# Side-chain substitutions in a minibinder against a DUF943 family protein

The target was a DUF943 family protein from Winslowiella.

Target sequence: MKRSGKAILSACVLLTAACYFWNLRPVNIIGVHYKNDFSYVIVDHLPFTDRAKVKWWLDHQDEFREKYHIPAPSASGNFDVSVWAAGKGYLNYEKNYKQDLLCFSDMESKDNCIEKNLLLTIKKIPEQRIYFVIGFHDSVYELDNDNGLIRVQ

Starting binder: SLEQIEAIPRFIRAYAEYVPQRIRQFIEDLRESPKNPRSDFRDFLGMMDLIFKLFMRQLRLMIDALQ

Computed backbone of the complex, before any changes:
């Protein structure tokens, strides 16, 4: 292998390792909002893979229950917890009205909207198990008895 | 059994209440972000497909259990 080929291989390995450790960094919660039986969690990032996103929720669900009271089930026991990337952060709707924005009326600031970068939704549907939805229904999972992922959609 | 027979109307009622609630939420979302509703439509269609699939799967299981 020529010296230039060894240099290229080494750069690829380092970039792969850097991407891997970047994906493992702790998730920071930027904001939490509520609307009816919908809960909105704003994070700086989530891990890239579907399995890692679901694992993140499962590993932190006690924290969400205790600190944020999420999920917040309806009287029927149904709930929807959506996790969004903050992106550019909270934006002013009127300065950005041509963008596809999600806005929160529970904020007193006019900077109360985010870009619609939906990462994960945890859903309880009537008479069903809990489902994990990736993006805008890009894939949907349920858990088996051993916490393995079963693809539904 | 009586419990199995009574479970079917209860199941159907739960969805008859749930689906309109989700439709109302979708309409509210459109009112709040009317200029670029593409993600709202994509998400709604995906949600309706999921709800229908799960409703039919469970209904089939309940009918099979009566036989």
């Amino acid at each position: 292998m020529k010296r230039s080929g060894k240099a290229i291989l080494s750069a690829c390995v380092l970039l792969t390792a850097a991407c891997y450790f970047w994906n493992l960094r702790p998730v920071n919660i930027i904001g939490v909002h509520y609307k009816n039986d919908f809960s909105y969690v704003i994070v700086d990032h989530l891990p890239f893979t579907d399995r890692a996103k679901v694992k993140w929720w499962l590993d932190h669900q006690d924290e969400f229950r205790e600190k944020y009271h999420i999920p917040a089930p309806s009287a029927s026991g149904n709930f929807d917890v959506s996790v969004w990337a903050a992106g550019k952060g909270y934006l002013n709707y009127e300065k950005n009205y041509k963008q596809d924005l999600l806005c929160f009326s529970d904020m007193e600031s006019k900077d109360n909207c985010i870009e619609k970068n939906l990462l994960l939704t945890i859903k309880k549907i009537p008479e069903q198990r809990i489902y994990f939805v990736i993006g805008f229904h890009d894939s949907v999972y349920e858990l088996d008895n051993d916490n393995g992922l079963i693809r539904v959609q | 059994s009586l419990e199995q027979i009574e479970a079917i109307p209860r199941f159907i009622r739960a969805y008859a209440e749930y689906v309109p609630q989700r439709i109302r939420q979708f309409i509210e979302d459109l009112r709040e972000s009317p200029k670029n509703p593409r993600s709202d439509f994509r998400d709604f269609l995906g949600m309706m497909d999921l709800i229908f699939k799960l409703f039919m799967r469970q209904l089939r299981l309940m009918i099979d259990a009566l036989q």

Every structure and binding outcome described here came from computation, not experiment.

## 1. Asp43Glu

The predictions suggested that Asp43Glu left affinity where it was. In the binder's second helix, both acids packed against target Phe136 and hydrogen-bonded to His137. The longer glutamate also reached target Lys123, but this salt bridge brought no net benefit, and the starting design remained the baseline.

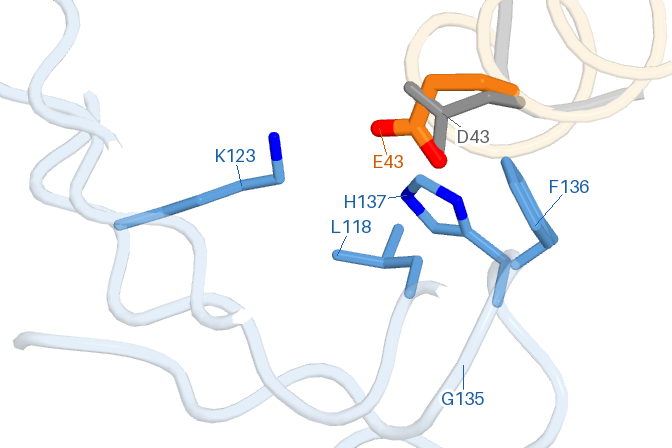
Asp43Glu, with the old side chain gray, the new one orange, and target residues including Lys123, Phe136 and His137 blue. Here and below, any dashes link polar atoms that lie close in one sampled model; a bond that most other predictions lack is treated as absent in the text.

## 2. Tyr18Asp

Predicted affinity after Tyr18Asp was reduced. The tyrosine, in the first helix, had rested against target Asn78, Ile125 and Pro126. Aspartate paired with target Lys123 instead, the binder shifted, and its Tyr15 lost hold of Ile125 and Pro126. An ion pair apparently could not replace a ring covering this largely nonpolar patch.

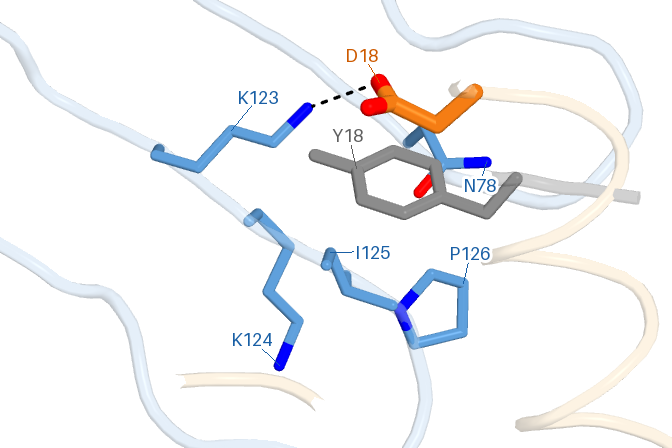
Tyr18Asp beside target Asn78, Lys123, Ile125 and Pro126.

## 3. Tyr18Trp

When Tyr18Trp was modeled, the stability of the complex was essentially unaffected. Tryptophan covered the same target residues, Asn78, Ile125 and Pro126, suggesting that a broad aromatic face mattered more than the particular ring. Tyrosine was retained.

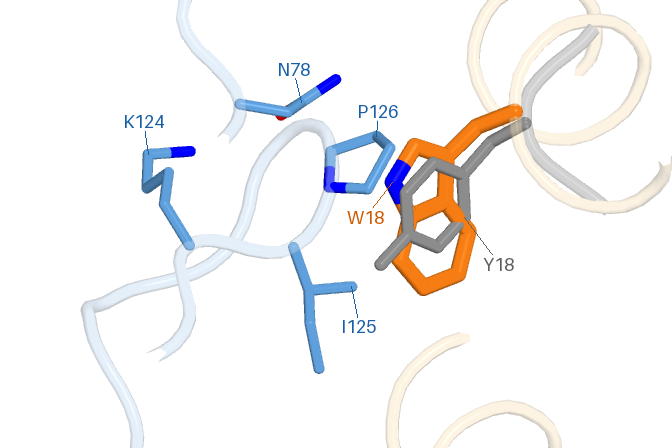
Tyr18Trp beside target Asn78, Ile125 and Pro126.

## 4. Ala16Phe

Following Ala16Phe, computed affinity increased relative to the baseline. Neither residue at this first-helix position touched the target consistently. Elsewhere, binder Arg22 gained a salt bridge to target Asp80, and binder Glu28 replaced Gln25 in hydrogen-bonding to target Asn36. The benefit may have been indirect, as the contacts did not establish its cause. This design became the baseline.

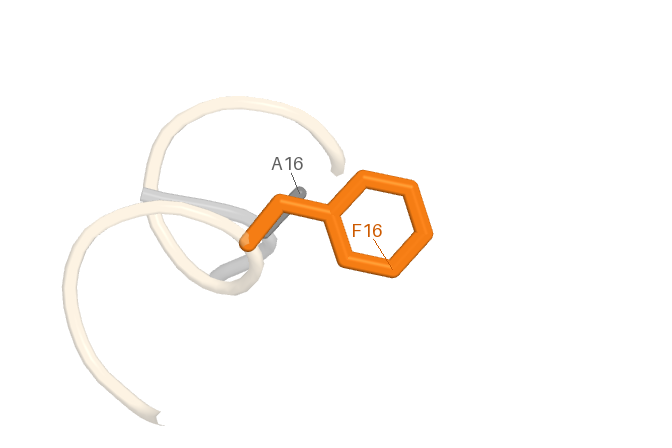
Ala16Phe, with no target residue near enough to be drawn.

## 5. Met47Ile

Basically, Met47Ile pushed predicted binding sharply downward. Methionine had extended from the second helix to target Lys123, Ile125 and His137, whereas isoleucine offered only a backbone hydrogen bond to His137. Both are hydrophobic, so the loss probably reflected the shorter reach and stiffer, branched shape of isoleucine.

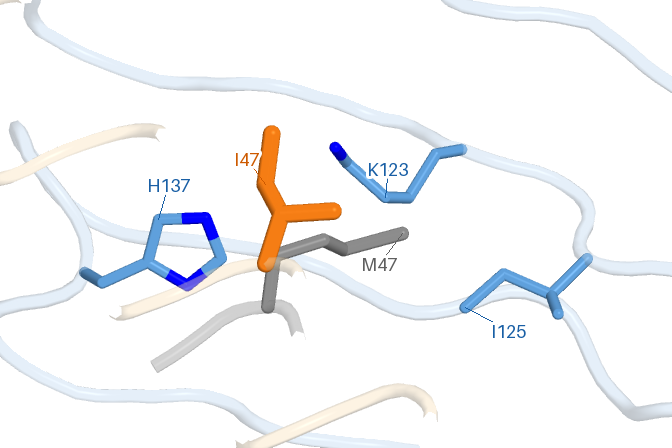
Met47Ile near target Lys123, Ile125 and His137.

## 6. Arg22Asn, Glu32Tyr and Leu54Phe

The variant combining Arg22Asn, Glu32Tyr and Leu54Phe showed a large loss in predicted affinity. In the baseline, binder Arg22 and Glu32 had paired with target Asp80 and Lys35, respectively, while binder Leu54 lay against target Gln128 and Tyr131. The variant could not be placed reliably, and no single substitution could be blamed.

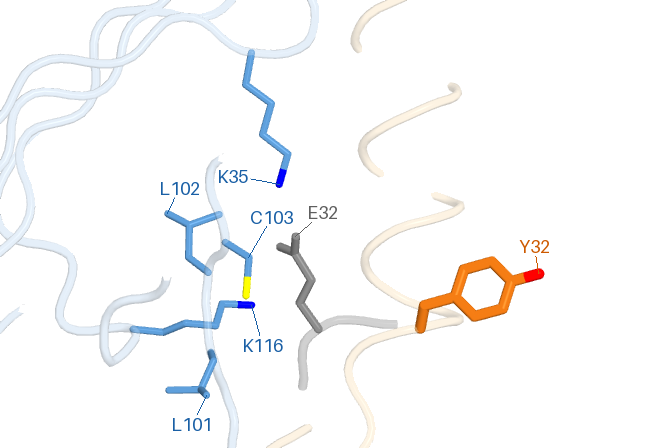
Glu32Tyr, overlaid on the earlier pose, near target Lys35, Leu101 and Lys116.

## 7. Arg22Glu

It seemed from the model that Arg22Glu left affinity far lower. No dependable binding arrangement emerged. Reversing the charge removed the binder's partner for target Asp80 and presumably set one acid against another, a plausible reason for so large an effect.

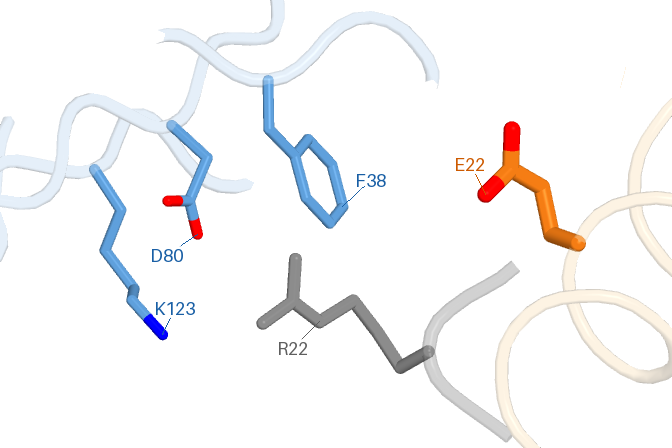
Arg22Glu, overlaid on the earlier pose, near target Phe38, Asp80 and Lys123.

## 8. Ser33Leu

After Ser33Leu, expected affinity was reduced. Serine, in the loop between the binder's helices, had hydrogen-bonded to target Lys116. Leucine lacked the necessary hydroxyl and found no lasting contact. Nearby, binder Asp29 and Glu32 lost backbone hydrogen bonds to target Lys116 and Leu101, suggesting a wider disturbance.

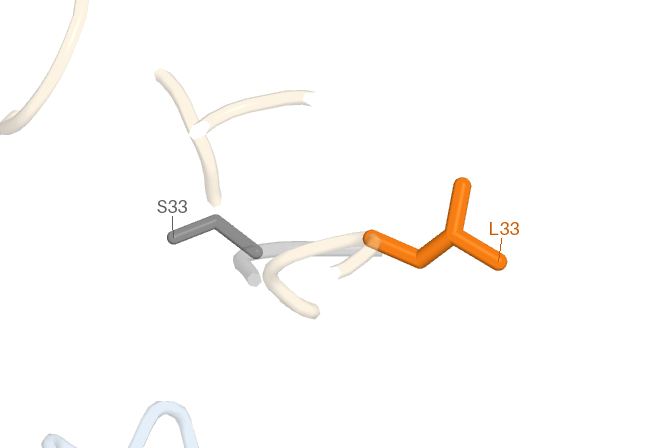
Ser33Leu, with the old binder overlaid on the new pose and no target residue close enough to show.

## 9. Gln25Glu

When Gln25Glu was modeled, the complex was stabilized. Local chemistry did not explain this: glutamine had packed against target Phe38, while glutamate sat near the like-charged Asp37. The binder shifted, however, and its Arg10 gained a salt bridge to target Glu127, while its Tyr15 left Ile125 and Pro126. The gain may have come from this repositioning, and the design became the baseline.

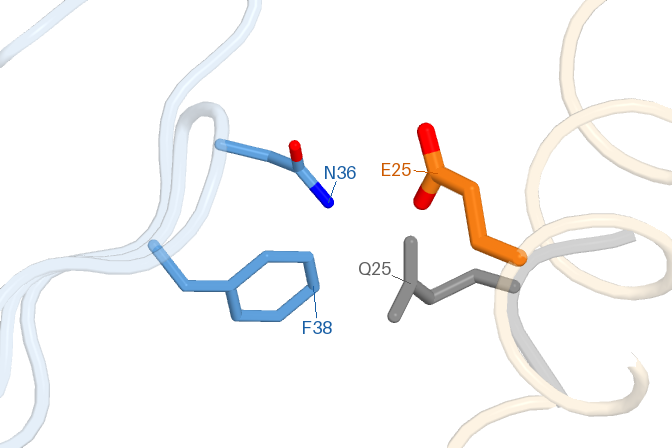
Gln25Glu near target Asn36 and Phe38, with the old binder overlaid on the new pose.

## 10. Arg22Ile, Asn36Phe and Ile51Trp

Following Arg22Ile, Asn36Phe and Ile51Trp, predicted affinity fell far below the baseline. Binder Arg22 had by now been paired with target Asp37, binder Asn36 had hydrogen-bonded to target Tyr93 and Leu101, and binder Ile51 had only grazed Ile125. Removing the polar groups may have contributed, but the variant gave no trustworthy complex and the three effects were inseparable.

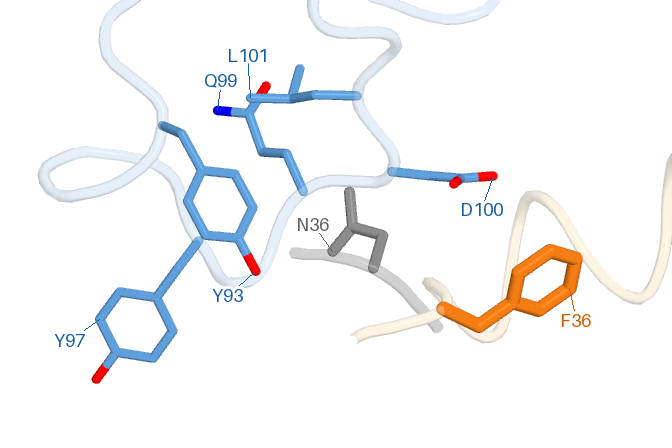
Asn36Phe, overlaid on the earlier pose, near target Tyr93, Asp100 and Leu101.

## 11. Phe11Glu, Tyr18Leu and Lys53Thr

Together, Phe11Glu, Tyr18Leu and Lys53Thr drove computed binding steeply downward. They put an acid where the binder had met target Glu127, removed the ring covering Ile125 and Pro126, and shortened a side chain that had reached Gln153. Repulsion and lost packing were both plausible, although the variant's placement was too uncertain to tell.

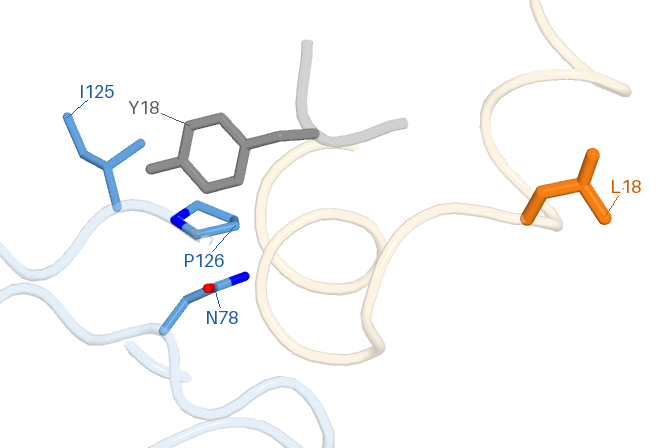
Tyr18Leu, overlaid on the earlier pose, beside target Asn78, Ile125 and Pro126.

## 12. Asp43Ser

Variant Asp43Ser showed a loss in predicted affinity. In this baseline the aspartate formed a salt bridge with target Lys116, whereas the small, neutral serine made no persistent contact. Since glutamate had been tolerated in the earlier pose, negative charge appeared to be the useful property here.

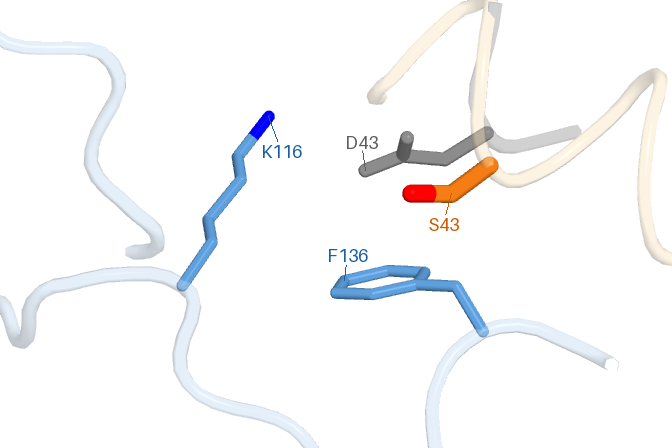
Asp43Ser near target Lys116 and Phe136.

## 13. Asp29Pro

Asp29Pro appeared to leave modeled affinity where it was. Aspartate had formed a salt bridge with target Lys35, which proline merely brushed. That bridge seemed dispensable, and proline, usually disruptive in helices, was perhaps tolerated because it lay near the end of the first. The baseline stood.

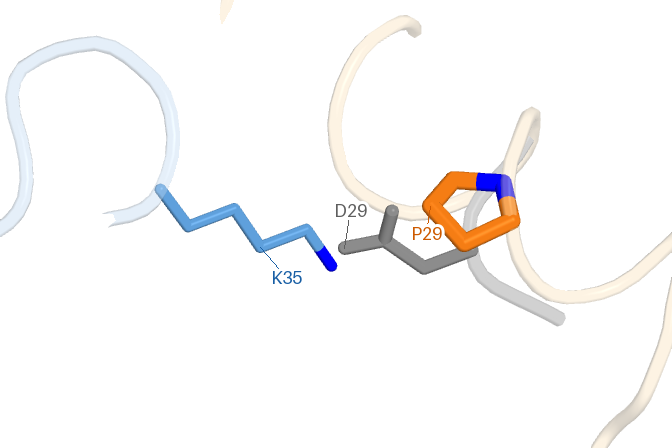
Asp29Pro beside target Lys35.

## 14. Ala14Glu, Leu54Phe and Phe55His

Predicted affinity after Ala14Glu, Leu54Phe and Phe55His was greatly reduced. Binder Ala14 had touched target Glu127, an unpromising neighbor for another acid, while binder Leu54 had rested on Tyr131 and Phe55 had skimmed Gln128. No reliable complex was obtained. Leu54Phe had now appeared in two large losses, but never alone, so its share remained unknown.

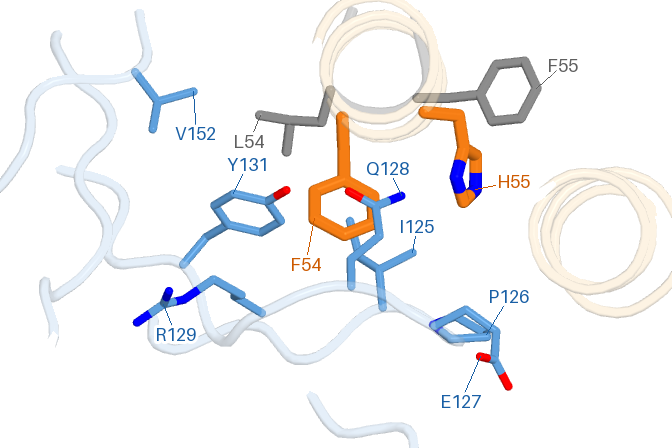
Leu54Phe and Phe55His, overlaid on the earlier pose, near target Ile125, Gln128 and Tyr131.

## 15. Ala14Asn, Lys35Gly and Phe41Leu

When Ala14Asn, Lys35Gly and Phe41Leu were modeled, the complex was about as stable as before. Asparagine hydrogen-bonded to target Glu127, glycine gave up most of the loop lysine's contact with target Tyr93 and Cys103, and binder position 41 remained without a steady partner. Small effects may have canceled, and none of these substitutions was carried forward from this design.

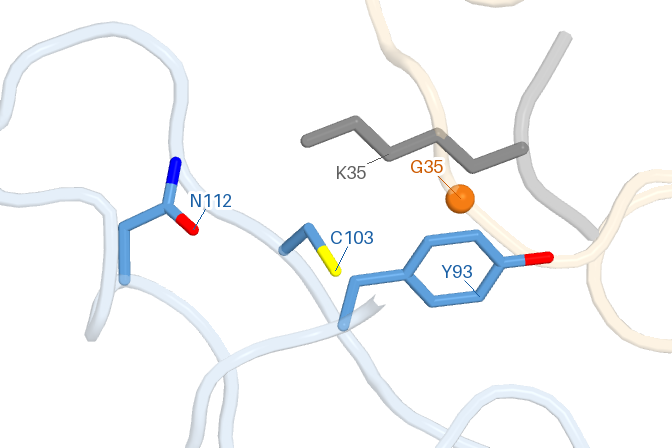
Binder Lys35Gly near target Tyr93, Cys103 and Asn112.

## 16. Leu54Asn

Following Leu54Asn, computed affinity decreased relative to the baseline. Asparagine still lay against target Tyr131, but its polar amide was probably a poorer partner for the ring than leucine's hydrocarbon. Binder Gly46 also lost a backbone hydrogen bond to target His137.

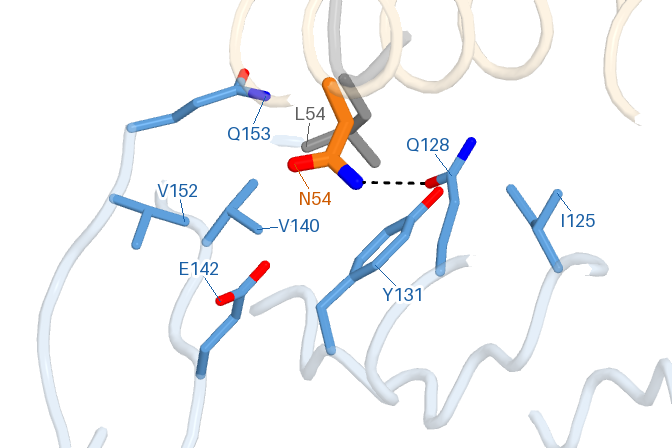
Leu54Asn near target Ile125, Gln128, Tyr131 and Val140.

## 17. Lys35Thr

In essence, Lys35Thr moved predicted binding neither up nor down. Threonine preserved the backbone hydrogen bond to target Tyr93 and the packing against Tyr93 and Cys103. This binder position apparently needed neither length nor positive charge, and the baseline was kept.

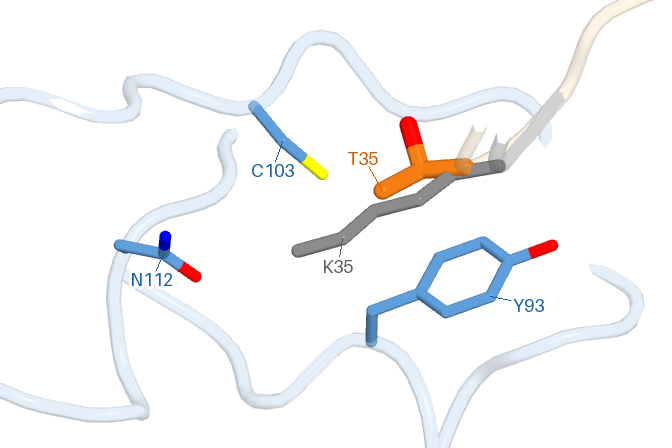
Binder Lys35Thr near target Tyr93, Cys103 and Asn112.

## 18. Arg57Tyr

Variant Arg57Tyr showed no appreciable change in predicted affinity. Arginine had formed a salt bridge with target Glu142 and touched Val152. Tyrosine hydrogen-bonded to Glu142, kept Val152 and added contact with target Tyr131. The extra packing perhaps offset the lost ion pair, and arginine stayed.

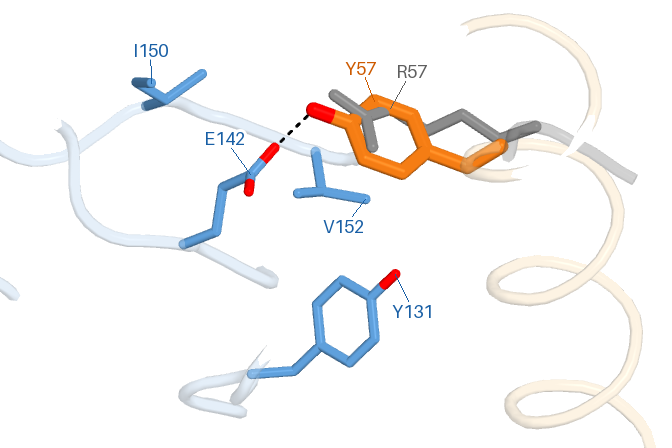
Arg57Tyr near target Tyr131, Glu142 and Val152.

## 19. Phe11Leu, Arg22Lys and Lys35Gly

The calculations suggested that Phe11Leu, Arg22Lys and Lys35Gly left affinity higher. Leucine kept contact with target Glu127 but not Gln128, and the new lysine preserved the salt bridge to target Asp37 and the packing against Phe38. Glycine only grazed target Tyr93 and Cys103, while neighboring binder Pro34 settled onto Cys103, possibly helped by a more flexible loop. No substitution could be credited individually, and all three were carried forward.

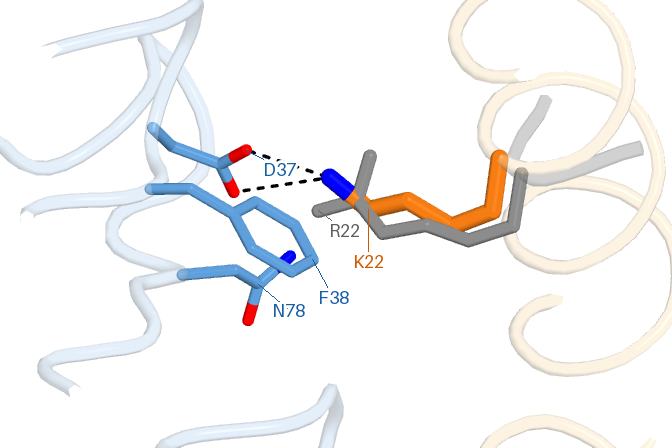
Arg22Lys near target Asp37, Phe38 and Asn78.

## The final design and the target's preferences

The best design carried Phe11Leu, Ala16Phe, Arg22Lys, Gln25Glu and Lys35Gly. Its interface was modeled with confidence, and it was predicted to bind far better than the starting binder.

Final binder: SLEQIEAIPRLIRAYFEYVPQKIREFIEDLRESPGNPRSDFRDFLGMMDLIFKLFMRQLRLMIDALQ

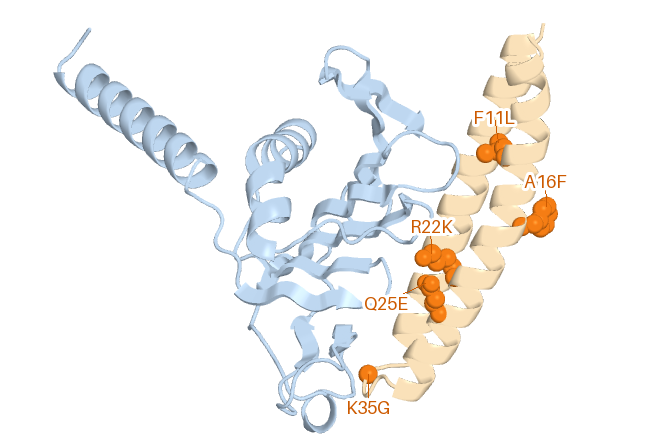
The final complex, with the target pale blue, the binder pale orange and the side chains that differ from the start as orange spheres.

On the binder's first helix, the predictions favored an aromatic ring at position 18 over target Ile125 and Pro126, and a positive charge at 22 near target Asp37. Binder Phe16 and Glu25 each helped, apparently indirectly. On the second helix, they favored a long, flexible methionine at 47, an acid at 43 facing target Lys116, and leucine at 54 against target Tyr131. Binder positions 29, 35 and 57 were more permissive.

The predictions argued against an acid at binder position 18 or 22, leucine in place of the loop's Ser33, serine at 43, isoleucine at 47 and asparagine at 54. Overall, they favored well-fitted aromatic and hydrophobic side chains around target Ile125 and Tyr131, supported by complementary charges at binder positions 22 and 43.